Substitutions in an antibody Fv against an Asgard HMA domain

The target is an HMA domain-containing protein from the Asgard group, and the binder is an antibody Fv. All structures and effects described here come from computation, and none has been confirmed by experiment.

Target sequence: MTKKIQLEISGMSCNGCAASIGRALNQLEGIKEAEASYPKGSVTITFNEKTVSKEKIIETIEGLGYGVKRRNNLLRR

Starting design: VH: EVQLVESGGGLVQPGGSLRLSCAASGFDLSNDWIHWVRQAPGKGLEWVASIFSKFGPIYYADSVKGRFTISADTSKNTAYLQMNSLRAEDTAVYYCARWPYLIGGRAALYFDYWGQGTLVTVSS VL: DIQMTQSPSSLSASVGDRVTITCRASQSIGNRLAWYQQKPGKAPKLLIYSASNLASGVPSRFSGSRSGTDFTLTISSLQPEDFATYYCQQFDFESKTVTFGQGTKVEIK

Predicted structure:
């Protein structure tokens, strides 16, 4: 049950920021791979959706001080 | 018991330097954000800098960029603020404060514990 | 950057009064707002987080609410120990900056 998503990140200002996001996400149980890209301003995550939720991934990113862009507000936080 | 204790404040002339310390106890400093927040006499609160040692992010207010450096020594459970090229407007009580990484799996985005503060006076 | 406009800058009230303090954000910040109490010579103390959640050990006479970009701290029945300065605080993900309101001093009438 592996899913791959791409999240648009606000406030990613350098390659060091991307590395910090990657380190934090890759420590979560259920993450198979997380790769942040400073040039693209995004992170691509491959994960087991029965073990970790998209919401947990977003909260982890926000806990590091980076915003996740919410282009669709149908499920407001 | 979570505690934060600031030290290193004092009187310094303009252009001088000081190093502030923030000794943490009751938690592992590397697992959360540590911030410096200052308050000029009779004025409001102004955020200065933040560090998250475990994952590496460091941020500064524009007013201190290039002059102040936040750091941590995780083996001593202590954060630091190196203040260079000090100016009169840097006169303030300096607090260190904890900003939890995650509370119940959610981004905290607030300060839950503060130190007592240390006074820095920049005056001729 | 997100600006926080806190009002009023000061107010006078009597014990037992209902007191209301407002912070307005210059753009949407969701529920990402906290309220602090600070007494003279002391560090700030967390009262409310995430706009409306009461921090541990804070009396239930304190409450927080949000309407759009307007945030309100309410003290339902002012007590002698509530005479203090109150600050709102937010975090801007884009600039990575923490911003406080300018403060509201609550004084005895």
């Amino acid at each position: 049950m592996t899913k791959k998503i791409q999240l648009e990140i606000s406030g990613m200002s350098c390659n060091g920021c991307a590395a910090s996001i990657g380190r934090a996400l890759n420590q979560l149980e259920g993450i198979k791979e997380a790769e942040a890209s400073y040039p693209k301003g995004s992170v691509t995550i491959t994960f087991n959706e029965k073990t970790v939720s998209k919401e947990k991934i977003i909260e982890t990113i926000e806990g590091l001080g980076y915003g996740v862009k919410r282009r669709n507000n149908l499920l407001r936080r | 018991e979570v505690q934060l204790v600031e030290s290193g404040g004092g009187l310094v002339q303009p252009g001088g330097s000081l190093r502030l310390s923030c000794a943490a106890s009751g938690f592992d400093l590397s697992n959360d954000w540590i911030h410096w927040v200052r308050q000029a006499p009779g004025k409001g609160l102004e955020w200065v800098a933040s560090i998250f040692s475990k994952f590496g992010p460091i941020y500064y207010a524009d007013s201190v960029k290039g002059r102040f450096t936040i750091s941590a020594d995780t083996s001593k459970n202590t954060a630091y603020l190196q203040m260079n090229s000090l100016r009169a407007e840097d006169t303030a009580v300096y607090y260190c404060a904890r900003w939890p990484y995650l509370i119940g799996g959610r981004a905290a985005l607030y300060f839950d514990y503060w130190g007592q503060g240390t006074l820095v006076t920049v005056s001729s | 950057d997100i600006q926080m406009t806190q009002s009023p800058s000061s107010l006078s009230a009597s014990v037992g009064d209902r007191v209301t303090i407002t912070c307005r954000a210059s753009q949407s910040i969701g529920n990402r707002l906290a309220w602090y109490q600070q007494k003279p010579g002391k560090a700030p103390k967390l009262l409310i987080y995430s706009a409306s959640n009461l921090a541990s050990g804070v009396p239930s006479r304190f409450s927080g609410s949000r309407s759009g970009t307007d945030f309100t701290l309410t003290i339902s029945s002012l007590q002698p120990e509530d005479f203090a300065t109150y600050y709102c605080q937010q975090f801007d993900f884009e600039s990575k900056t923490v911003t406080f309101g300018q403060g509201t001093k609550v004084e005895i009438k």

Residues are numbered sequentially along each chain, with binder residues marked heavy or light. The starting design sits across two target helices and an adjoining loop. In CDR-H2, heavy Phe55 and Pro57 lie on the helix running through Ser20 to Gln27. Heavy Trp33, Phe52 and Tyr101 gather around target Leu64 at the end of the other helix, while heavy Arg106 and Ala107 meet its Glu59 and Glu62. Light Phe91, Phe93 and Lys96 cover the target loop from Gly65 to Gly67, where heavy Tyr59 hydrogen-bonds to Tyr66.

The first variant is heavy Trp33→His, in CDR-H1. The tryptophan hydrogen-bonds to the backbone of target Gly63 and rests against Leu64. Introducing histidine is predicted to lower binding sharply, and the complex can no longer be placed with confidence. Histidine can also donate a hydrogen bond, but its smaller ring probably cannot reach the backbone and cover the leucine together.

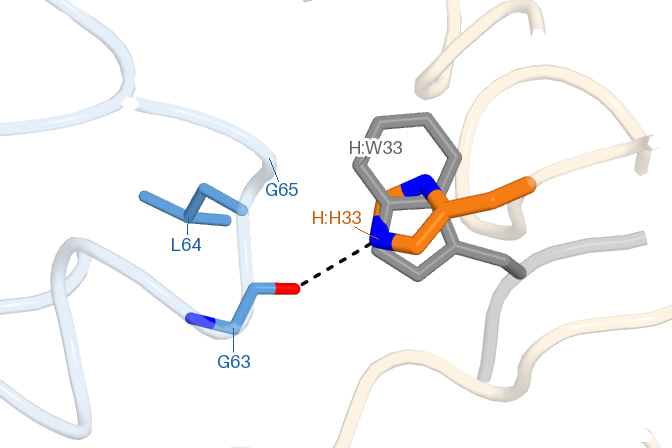
Heavy Trp33→His beside target Gly63, Leu64 and Gly65, with the old side chain gray, the new one orange and target residues blue. These views use one predicted model apiece and draw its polar contacts as dashes; only those that persist from model to model count as bonds in the text.

Next is heavy Phe55→Ser + Gly56→Glu. The phenylalanine lies against target Arg23, Ala24, Gln27 and Leu64, with backbone hydrogen bonds to Ser20 and Arg23, while the glycine only grazes those last two. In this variant, predicted recognition of the target is far poorer than in the starting design, and no reliable pose emerges. Losing the broad aromatic surface could explain this, as could placing a side chain where glycine allowed a tight turn.

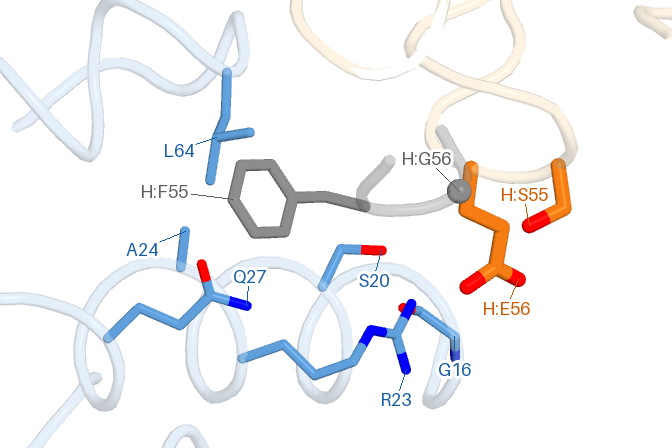
Heavy Phe55→Ser + Gly56→Glu, laid onto the earlier design's pose, near target Ser20, Arg23, Ala24, Gln27 and Leu64.

Heavy Phe55→Val + Gly56→His changes the same pair on the Ser20 helix, this time keeping position 55 hydrophobic. The binder is predicted to be much looser than the starting design, again with no trustworthy placement. Valine may be too short to span both target helices. However, both variants also remove the glycine, so neither position can be blamed alone.

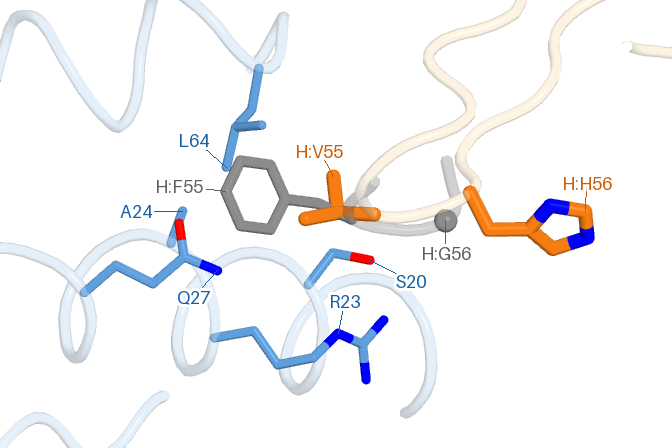
Heavy Phe55→Val + Gly56→His near target Ser20, Arg23, Ala24, Gln27 and Leu64.

Heavy Trp33→Asn puts a small amide in place of the ring that meets target Gly63 and Leu64. From what the model says, this likely diminishes binding greatly, and the pose is uncertain. Together with the histidine result, it suggests that a hydrogen-bond donor is insufficient here without the reach and nonpolar face of tryptophan.

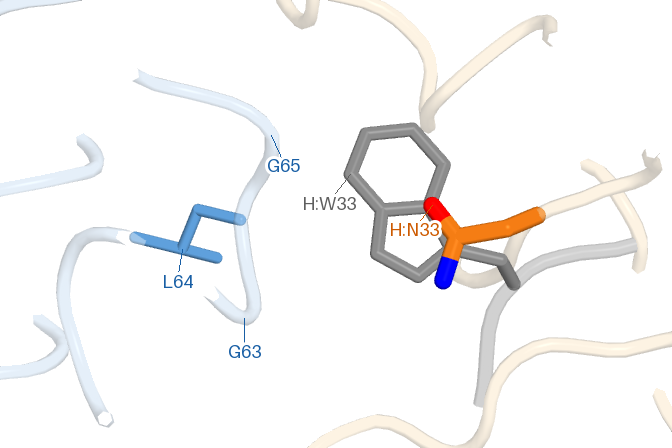
Heavy Trp33→Asn beside target Gly63, Leu64 and Gly65.

In CDR-H3, heavy Leu109→Phe replaces a side chain that just brushes target Glu62. The predicted binding outlook is positive. The phenylalanine now packs against Glu62, probably because the longer, flatter side chain can lie along the nonpolar stem of the glutamate. The substitution is carried forward.

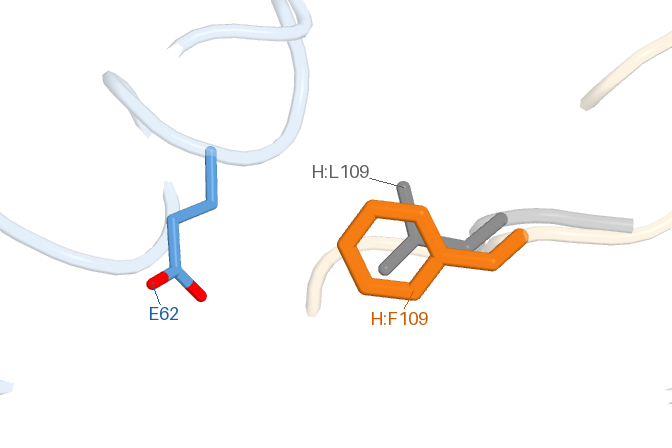
Heavy Leu109→Phe beside target Glu62.

Light Lys96→His is in CDR-L3. In the best design so far, the lysine hydrogen-bonds to the backbone of target Gly11 and leans on Tyr66. Introducing histidine is expected to raise binding. It gives up those contacts and instead packs on Gly65 and hydrogen-bonds to its backbone. A compact ring may suit this exposed stretch of backbone better than a long, flexible, charged chain. This substitution is also kept.

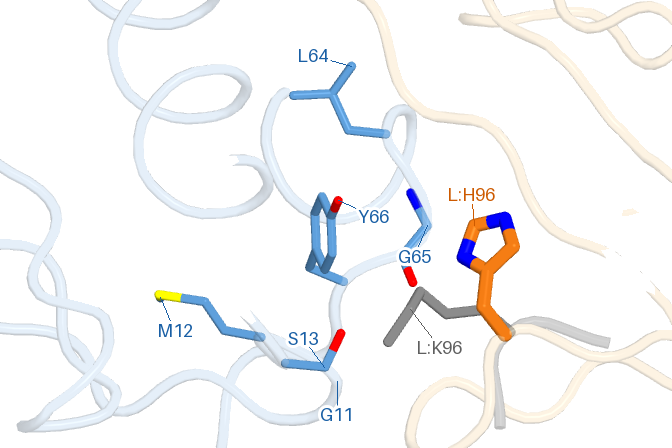
Light Lys96→His among target Gly11, Leu64, Gly65 and Tyr66.

Heavy Tyr101→Phe + Tyr110→Met changes two CDR-H3 tyrosines. Tyr101 sits on target Gly63 and Leu64, whereas Tyr110 has no consistent contact with the target. In this variant, modelled recognition is improved over the best design so far. Phe101 keeps both contacts and adds Thr60, while Met110 remains off the interface. Dropping the hydroxyl may let the ring settle closer to a largely nonpolar patch, but an indirect effect of the methionine is also possible. The pair is carried forward together.

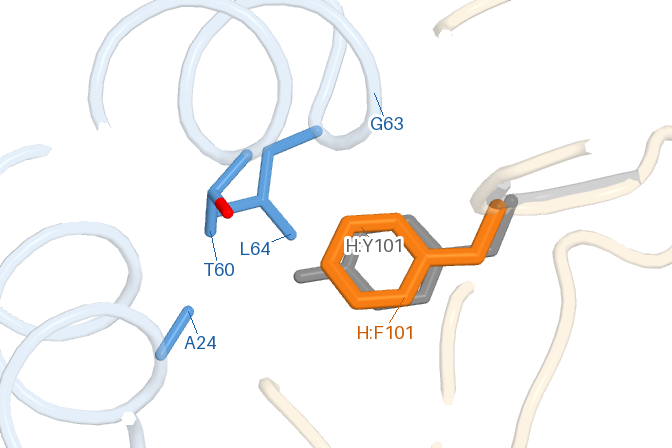
Heavy Tyr101→Phe near target Ala24, Thr60, Gly63 and Leu64.

Heavy Phe109→Tyr adds a hydroxyl to the ring lying on target Glu62. The binder is predicted to be looser than the best design so far. Tyrosine makes only a glancing contact with Glu62, and light Phe93 loses its own contact with that residue. Heavy Arg106 gains a salt bridge to target Glu59, apparently too little to compensate. The hydroxyl may disturb the close fit around Glu62, so Phe109 stays.

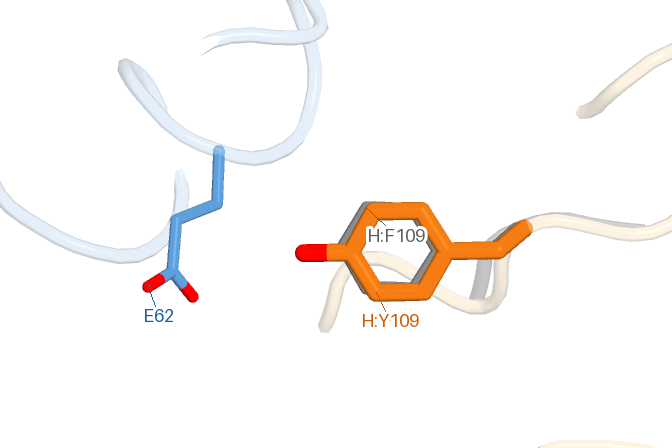
Heavy Phe109→Tyr beside target Glu62.

Heavy Phe101→Asn + Phe109→His replaces the ring on target Thr60, Gly63 and Leu64 along with the ring on Glu62. According to the model, this likely diminishes binding severely, and it yields no dependable pose. Both replacements are smaller and more polar, so CDR-H3 plausibly loses much of its nonpolar contact with this helix. Their separate shares are unknown.

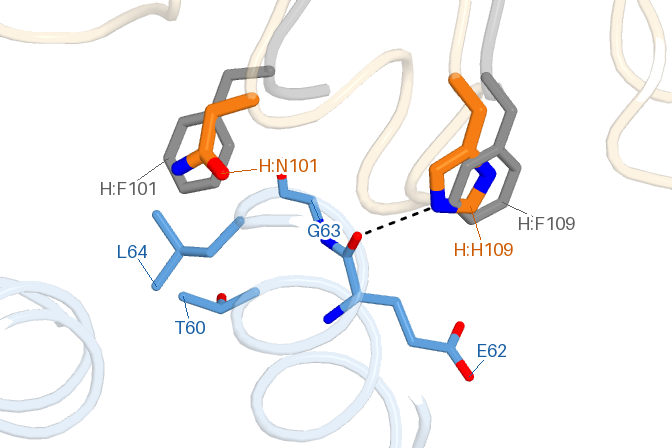
Heavy Phe101→Asn + Phe109→His near target Thr60, Glu62, Gly63 and Leu64.

Light Thr97→Pro alters a CDR-L3 residue that makes no lasting contact with the target. The predicted binding outlook is negative. Proline makes no such contact either, so the contacts do not explain the result. One possibility is that its constrained backbone shifts the loop carrying light Phe93 and His96.

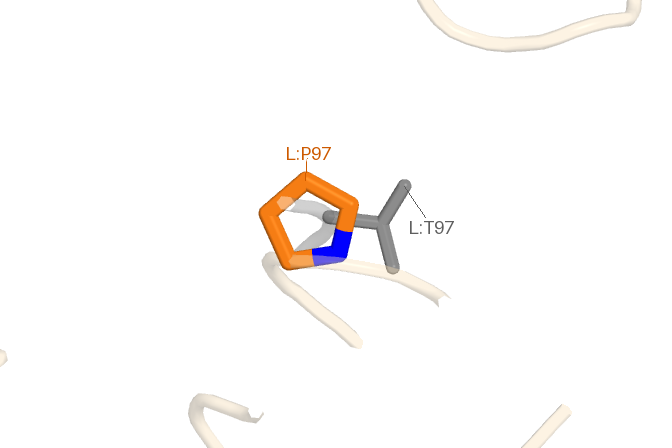
Light Thr97→Pro, with no target residue close enough to be drawn.

Light Phe93→Leu changes a ring that spans target Glu62, Gly65, Tyr66 and Gly67. Introducing leucine is predicted to lower binding greatly. It still touches the three loop residues but no longer reaches Glu62. Glycines leave the target backbone exposed, and a flat ring probably covers that surface better than a branched side chain.

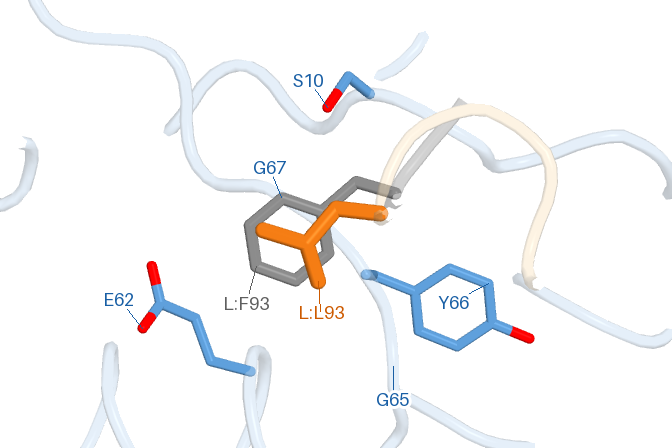
Light Phe93→Leu near target Glu62, Gly65, Tyr66 and Gly67.

Heavy Lys54→Asn lies at the edge of CDR-H2, where the lysine lightly touches target Gln27. In this variant, computed recognition is poorer than in the best design so far. The shorter asparagine has no steady contact with the target. So faint a lost contact is a thin explanation, and the missing positive charge or a change in the loop may also matter.

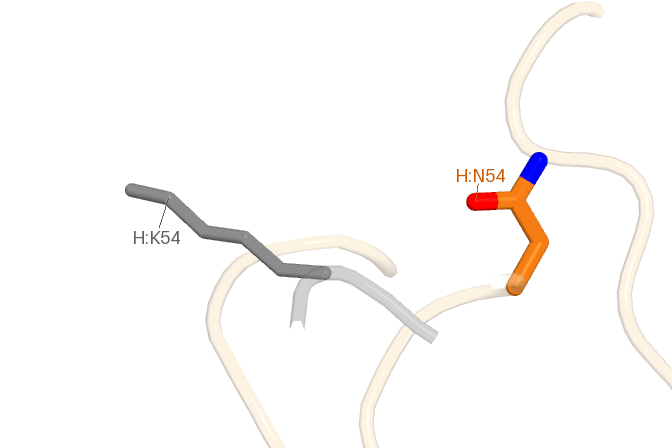
Heavy Lys54→Asn, with the old binder laid onto the new pose and no target residue near enough to be drawn.

Light Phe93→Tyr keeps an aromatic ring over target Glu62 and the Gly65 to Gly67 loop, and adds a hydroxyl. The binder is expected to be looser than the best design so far, though by less than with leucine. Tyrosine likewise holds the loop contacts and loses Glu62. The ring seems to preserve part of the fit, while the hydroxyl may push it out of position.

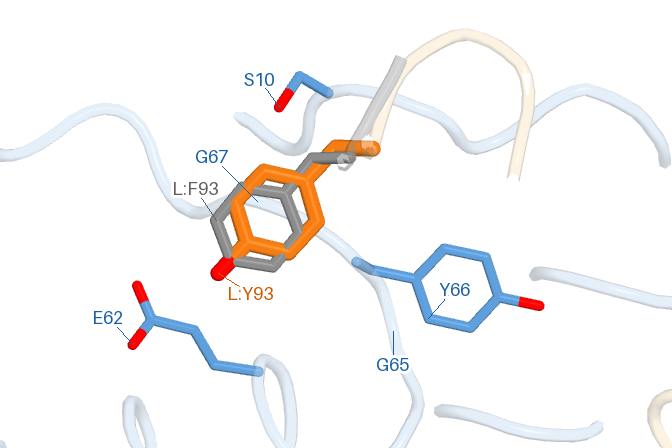
Light Phe93→Tyr near target Glu62, Gly65, Tyr66 and Gly67.

Heavy Leu102→Tyr enlarges a CDR-H3 side chain that rests on target Glu59 in the best design so far. The model indicates that this likely diminishes binding by a wide margin. Yet the tyrosine keeps Glu59, packs on Thr60 and hydrogen-bonds to it, so the contacts alone do not account for the loss. The larger ring may strain the way the loop sits on the helix.

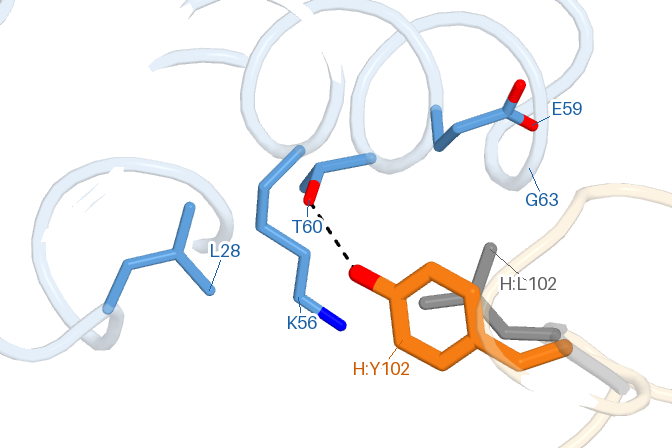
Heavy Leu102→Tyr near target Lys56, Glu59, Thr60 and Gly63.

Heavy Lys54→Arg retains length and positive charge at the position that skims target Gln27. The predicted binding outlook is neutral. Arginine forms a hydrogen bond to Gln27, but at the exposed rim such a bond may be worth little more than the bonds to water it replaces. Alongside the asparagine result, this suggests that a long, basic side chain suits the position. Lysine is retained.

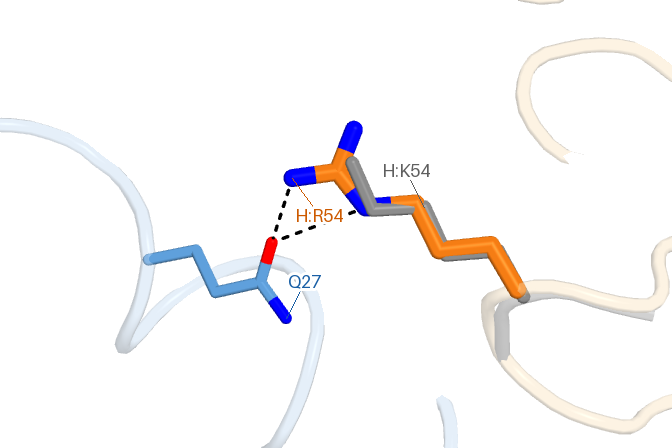
Heavy Lys54→Arg beside target Gln27.

The best design overall carries heavy Tyr101→Phe + Leu109→Phe + Tyr110→Met and light Lys96→His. It is predicted to bind far better than the starting design, with a confidently modelled interface. In this complex, light His96 still packs on target Gly65, but the hydrogen bond seen earlier is absent, so that bond is uncertain.

Final design: VH: EVQLVESGGGLVQPGGSLRLSCAASGFDLSNDWIHWVRQAPGKGLEWVASIFSKFGPIYYADSVKGRFTISADTSKNTAYLQMNSLRAEDTAVYYCARWPFLIGGRAAFMFDYWGQGTLVTVSS VL: DIQMTQSPSSLSASVGDRVTITCRASQSIGNRLAWYQQKPGKAPKLLIYSASNLASGVPSRFSGSRSGTDFTLTISSLQPEDFATYYCQQFDFESHTVTFGQGTKVEIK

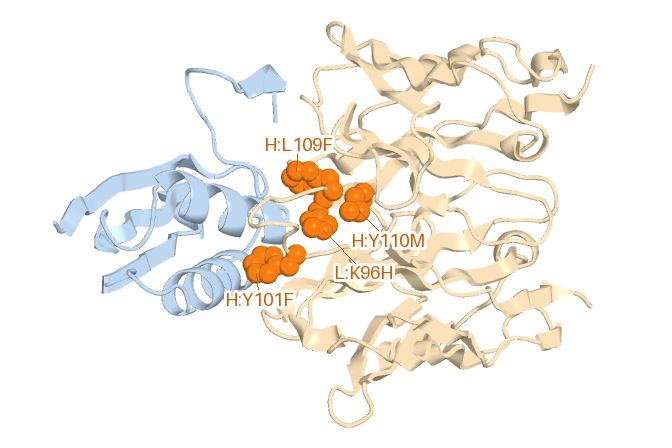
The whole final complex, with the target pale blue, the binder pale orange and the side chains that differ from the start as orange spheres.

Against this target, the predictions favor aromatic coverage of the helix end at Gly63 and Leu64 and of the loop that follows. Heavy position 33 needs tryptophan, among the residues tried, to combine a backbone hydrogen bond with packing on Leu64. Phenylalanine is favored at heavy 109 and light 93, where it meets target Glu62, and histidine is preferred to lysine at light 96, against Gly65. Heavy Phe55 with Gly56 suits the Ser20 helix, and heavy Phe101 with Met110 suits the design better than two tyrosines, though these positions were only changed in pairs. Heavy 102 does better with leucine than tyrosine, and heavy 54 accepts lysine or arginine.

The predictions argue against shrinking the central aromatic residues, adding a hydroxyl at heavy 109 or light 93, shortening heavy 54 to asparagine, and placing proline at light 97. An extra hydrogen bond or salt bridge does not by itself improve predicted binding here, and close packing of the rings appears to matter more.